Substitutions in a nanobody designed against a Sphingomonadaceae DUF3168 protein

The target is a DUF3168 domain-containing protein from Sphingomonadaceae, possibly a single domain of it.

Target sequence: MARARHREIRRAALAELKADAPLLAIIPADSIFPQTVPANPAWPLVKTGVLSAVTPVRGACINGAESIFAVHGFTSGVRQGSQLIETAEDHASRIGDAIAVALDGKRLPLEGGGTVRIRWTGAQLLQDAQEAGGYHTVQNFRVRHLS

Starting nanobody (VHH), numbered sequentially along the chain: QVQLVESGGGLVQAGGSLRLSCAASGNIANFPYRGWYRQTPGSQRELVATINIKESSGAGNTNYVDSVKGRFTISGDNAKNTVYLQMSSLKPEDTAVYYCNLRVPYGRGKASYEYWGQGTQVTVSS

All structures and binding changes described here come from computational prediction and its scoring of the interface, not from laboratory measurement.

G107Y, in the nanobody's CDR3, is predicted to impair binding relative to the starting design, which remains the reference. G107 lies at the fringe of target P41, A42 and W43, and the mutant cannot be placed reliably on the target. The loop may need glycine's small size or backbone freedom here.

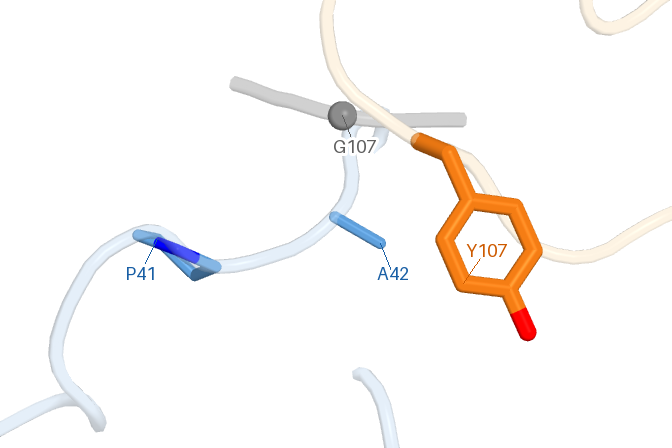
G107Y near target P41 and A42, with the mutant laid onto the reference pose and the old side chain in gray, the new one in orange and target residues in blue. Throughout, dashed lines are the polar contacts of just the one model drawn; the text follows the consensus of the predictions, so the two can differ.

With G109L, also in CDR3, the modelled interface deteriorates sharply, and the substitution is dropped. The backbone of G109 hydrogen-bonds to target S76, whereas the mutant has no dependable binding geometry. A branched hydrocarbon may be a poor match for this polar spot near target S76 and E131.

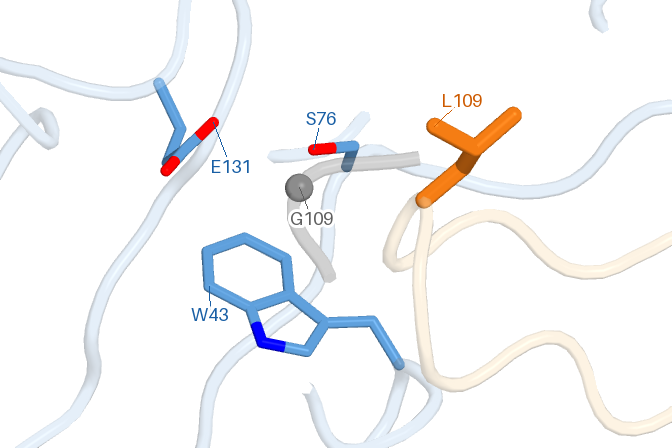
G109L laid onto the reference pose, beside target W43, S76 and E131.

The CDR3 mutant A111P is a better predicted binder and becomes the reference. A111 rests against target G77 and R79, while the proline ring meets S76, R79 and L84. Proline plausibly adds nonpolar surface and stiffens the loop beside the target strand. The nanobody framework also settles differently: E46 and L47 gain contacts around target A21 and P22, while Y37 and L47 lose contacts with target A25. In CDR1, Y33 gives up its hydrogen bond to target D30.

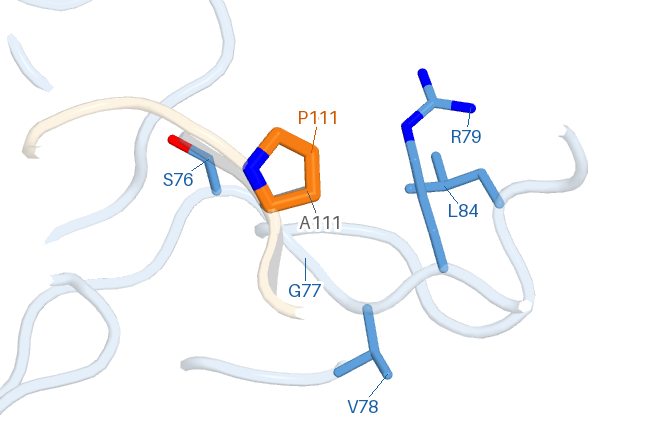
A111P with target S76, G77, V78, R79 and L84.

Predicted affinity is much lower for the CDR3 mutant R103K/S112H/E114F, which is not kept. In the reference, R103 hydrogen-bonds to the backbone of target A25 and I26, S112 pairs backbone to backbone with target G77 and R79, and E114 lies against target V78. The mutant binds in a shifted position, with K103 turned toward target S31 and A42 to P44, H112 toward W43 and E131, and F114 against P44. These new contacts apparently do not make up for the old ones, though no single substitution can be blamed.

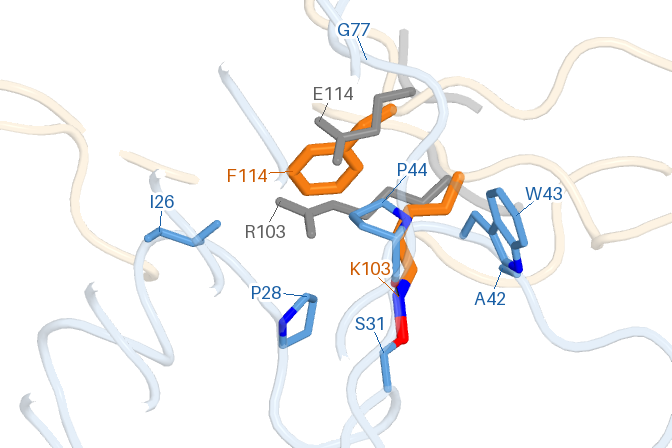
R103K and E114F, with the reference laid onto the mutant's pose, near target I26, P28, S31, W43 and P44.

Y106G, in CDR3, improves the modelled interface greatly and is carried forward. Y106 engages target W43 through a backbone hydrogen bond, which glycine preserves. The neighbouring residues rearrange: G107 gains a backbone hydrogen bond to target S76, and R108 trades its bonds to target P41 and E131 for a salt bridge with D128 and contact with Q130. The ring thus seems dispensable, and removing it may free the loop to fit more closely.

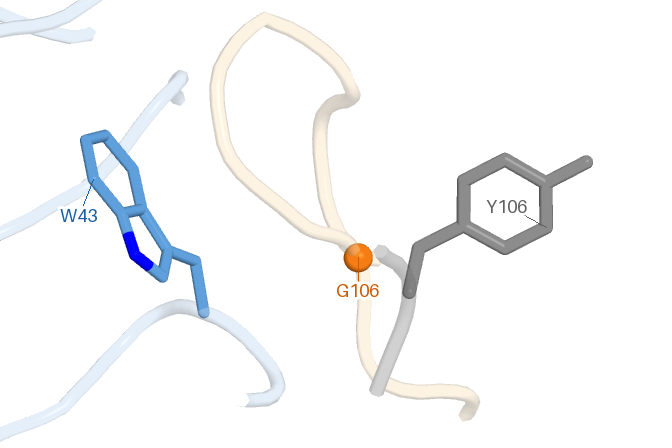
Y106G beside target W43.

The CDR3 combination G107S/P111K/Y115L is far inferior by the score, so the reference stands. It alters three contact points: the G107 bond to target S76, the seat of P111 on target S76 and R79, and the hold of Y115 on target Q80 and G81. The prediction settles on no clear complex. A lysine next to target R79 could be repelled, but the three effects are not separable.

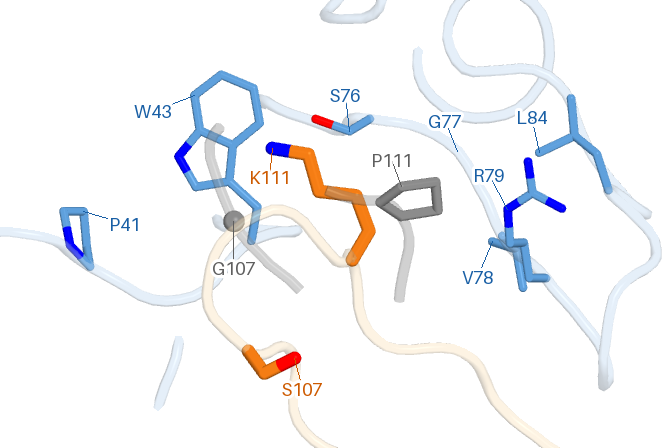
G107S and P111K laid onto the reference pose, near target W43, S76, R79 and L84.

F31R, in CDR1, gives a much poorer predicted binder and is discarded. Neither side chain touches the target consistently, yet framework Q44 and E46 lose their contacts around target A21 and P22. Direct contacts at position 31 do not explain this result; the phenylalanine may support the nanobody's own loop structure.

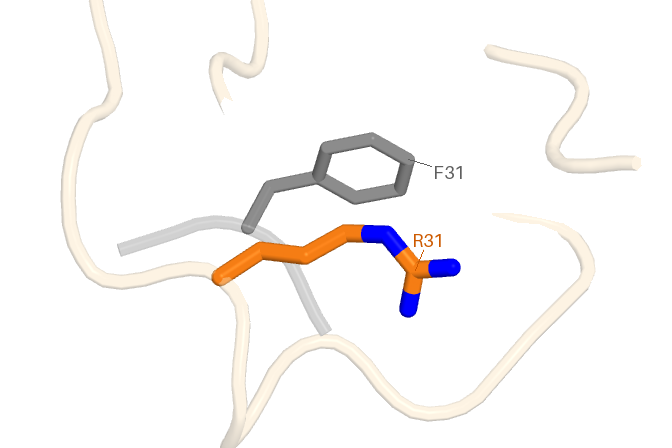
F31R, with no target residue close enough to be drawn.

S112W/E114Q/Y115F is predicted to impair binding severely and is also set aside. These CDR3 positions run along target G77 to G81, largely through backbone hydrogen bonds, and the mutant yields no trustworthy arrangement. Tryptophan could crowd the strand pairing, and phenylalanine lacks the hydroxyl with which Y115 can bond to the target G81 backbone, but neither effect is tested alone.

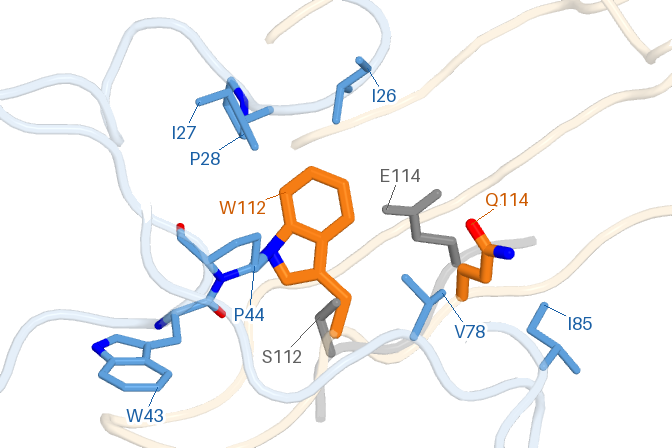
S112W and E114Q with target I26, P28, W43, P44 and V78.

N52L, in CDR2, leaves predicted affinity essentially unchanged, and the reference is retained. N52 hydrogen-bonds to target D30, which leucine only grazes. That bond therefore appears to contribute little, as is common for polar contacts that compete with water.

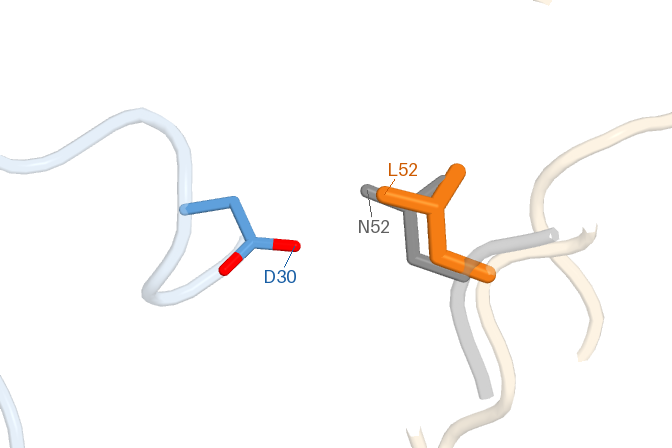
N52L beside target D30.

For the CDR3 mutant R103H/G106Q/S112R, the modelled interface deteriorates markedly, and the reference is unchanged. The nanobody moves on the target and loses the backbone-directed bonds of all three positions, to target A25 and I26, W43, and G77 and R79. H103 and Q106 merely brush target P28 and A42, R112 lies on target P44, and the R108 salt bridge to target D128 disappears. Losing so many anchors together probably accounts for the decline.

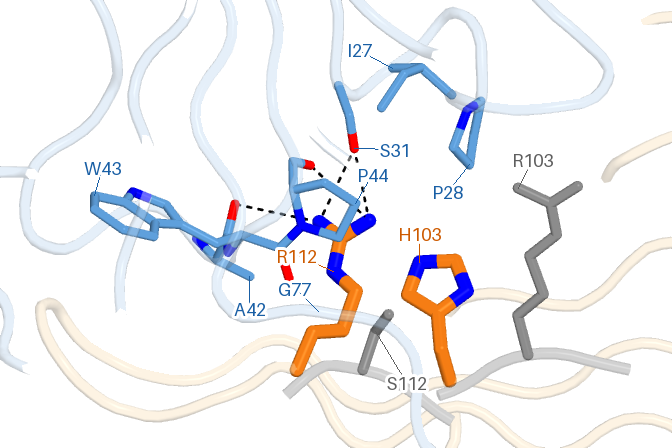
R103H and S112R near target P28, A42, W43, P44 and G77.

G109R scores about level with the reference and is not adopted. This CDR3 arginine forms a salt bridge with target E131 in place of the glycine's backbone bond to target S76. The backbone of R108 now bonds to that serine, while that of K110 lets go. Set beside G109L, this suggests that position 109 can accept a large side chain if it is flexible and finds a polar partner, although the added salt bridge brings no net gain.

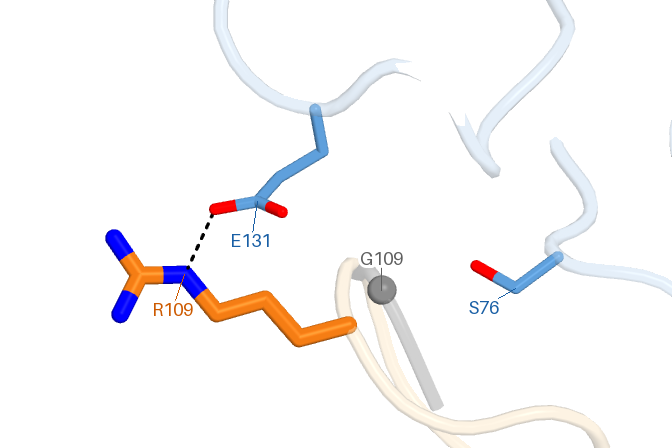
G109R with target S76 and E131.

N52L/P105L/Y113E is superior by the score and becomes the new reference. In CDR3, P105 touches only target A42, whereas leucine reaches both P28 and A42, a nonpolar pair suited to it. Y113 lies against target R79 and G81; glutamate instead forms a salt bridge with R79, contacts Q80 and hydrogen-bonds to the G81 backbone. P111 also gains contact with target G77 and L84, while R103 loses its bond to target I26. L52 in CDR2 again gives up the bond to target D30. Since N52L alone is neutral, the gain probably comes from one or both CDR3 substitutions.

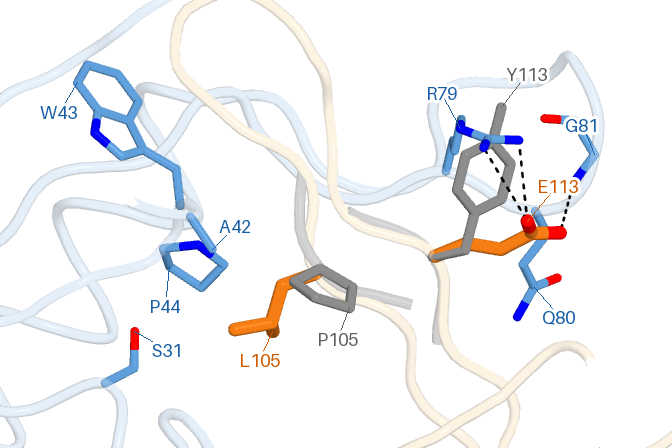
P105L and Y113E with target A42, W43, P44, R79, Q80 and G81.

Y33F/G106L/S112L has far lower predicted affinity and is not carried forward. In CDR1, F33 keeps target P28 but loses D30. In CDR3, L106 abandons the backbone bond to target W43 and contacts R79. L112 preserves the strand pairing and touches target P44 and V78, but cannot supply the serine's side-chain bond to the target G77 backbone. Framework contacts with target A21 and P22 are also lost. The result is consistent with a preference for small residues at 106 and 112, without isolating either.

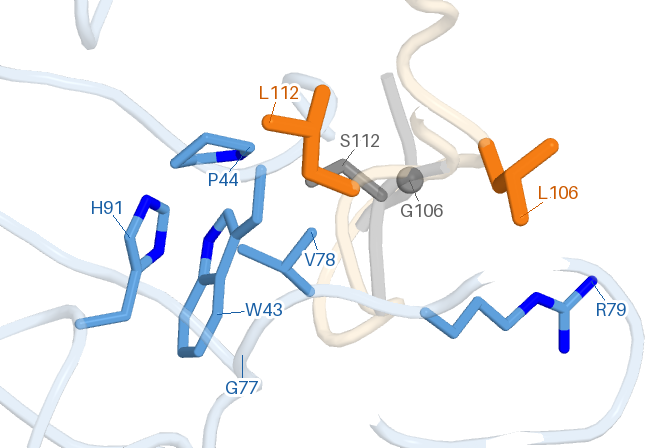
G106L and S112L near target W43, P44, G77, V78 and R79.

Y33H, in CDR1, makes no appreciable difference to predicted binding, so tyrosine stays. Histidine still rests on target P28 but loses contact with D30, including the hydrogen bond. As with N52L, a bond to this aspartate seems expendable.

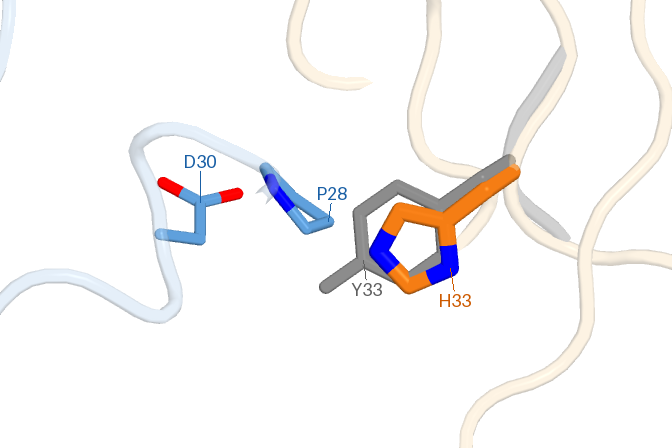
Y33H with target P28 and D30.

Y33H/K110W/P111E is a far poorer predicted binder, leaving the reference in place. No credible complex emerges. Because Y33H is tolerated alone, the two CDR3 substitutions are the likelier cause. K110 makes only glancing contact with target S76, but P111 nestles against target S76 to R79 and L84, where glutamate would replace a rigid, nonpolar ring with a flexible, charged chain.

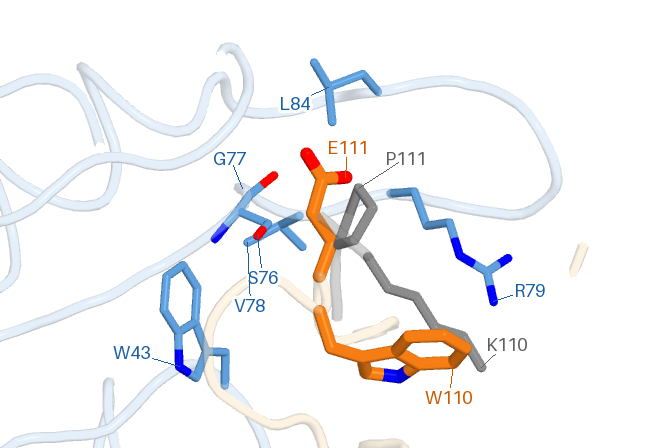
K110W and P111E laid onto the reference pose, near target W43, S76 to R79 and L84.

With Y33N/G107Y/E114G, the modelled interface deteriorates heavily, and the mutant is rejected. Its position on the target is uncertain. The substitutions remove the CDR1 ring on target P28, the CDR3 glycine bonded to target S76, and the CDR3 side chain against target V78. G107Y is unfavorable by itself in the starting design and may contribute here too.

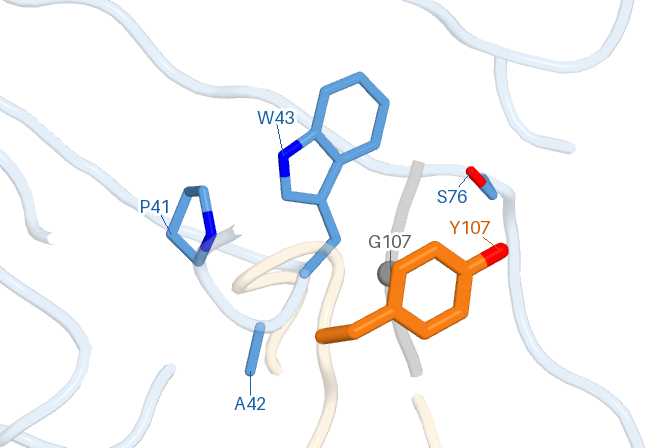
G107Y laid onto the reference pose, beside target P41, A42, W43 and S76.

The best design overall carries N52L/P105L/Y106G/A111P/Y113E. It is a much better predicted binder than the starting nanobody, and its interface is modelled with confidence.

Final sequence: QVQLVESGGGLVQAGGSLRLSCAASGNIANFPYRGWYRQTPGSQRELVATILIKESSGAGNTNYVDSVKGRFTISGDNAKNTVYLQMSSLKPEDTAVYYCNLRVLGGRGKPSEEYWGQGTQVTVSS

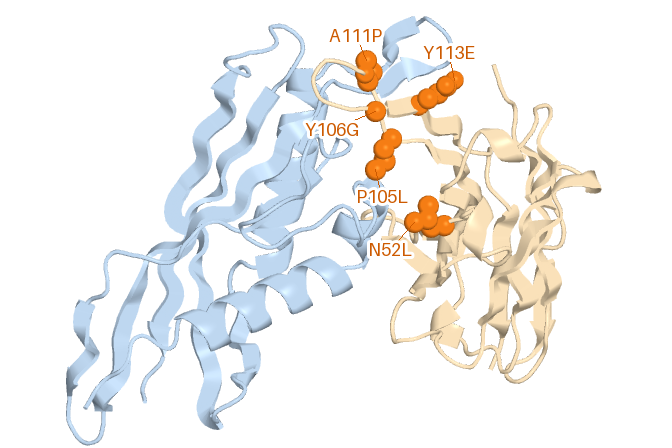
The final complex, with the target in pale blue, the nanobody in pale orange and the side chains that differ from the start as orange spheres.

The predictions favor an interface carried by CDR3, with nanobody residues 111 to 115 running along target S76 to G81. This stretch is best served by proline at 111, a small serine at 112 whose backbone pairs with target G77 and R79, and retention of E114 and Y115. Glutamate at 113, facing target R79, and leucine at 105, spanning target P28 and A42, are favored as a pair. Glycines at 106 and 107 suit the backbone bonds to target W43 and S76, leaving R108 to reach target D128. Further support comes from R103 and framework Y37, E46 and L47 on the target helix around A21 to A25, and from a ring at 33 on target P28.

Bonds to target D30 appear optional, at least one at a time, and position 109 accepts glycine or arginine. The predictions argue against tyrosine at 106 or 107, leucine at 109, and arginine in place of F31. Charged residues at 111, bulky residues at 112 and replacements of R103 also look best avoided, although that evidence comes only from combined substitutions.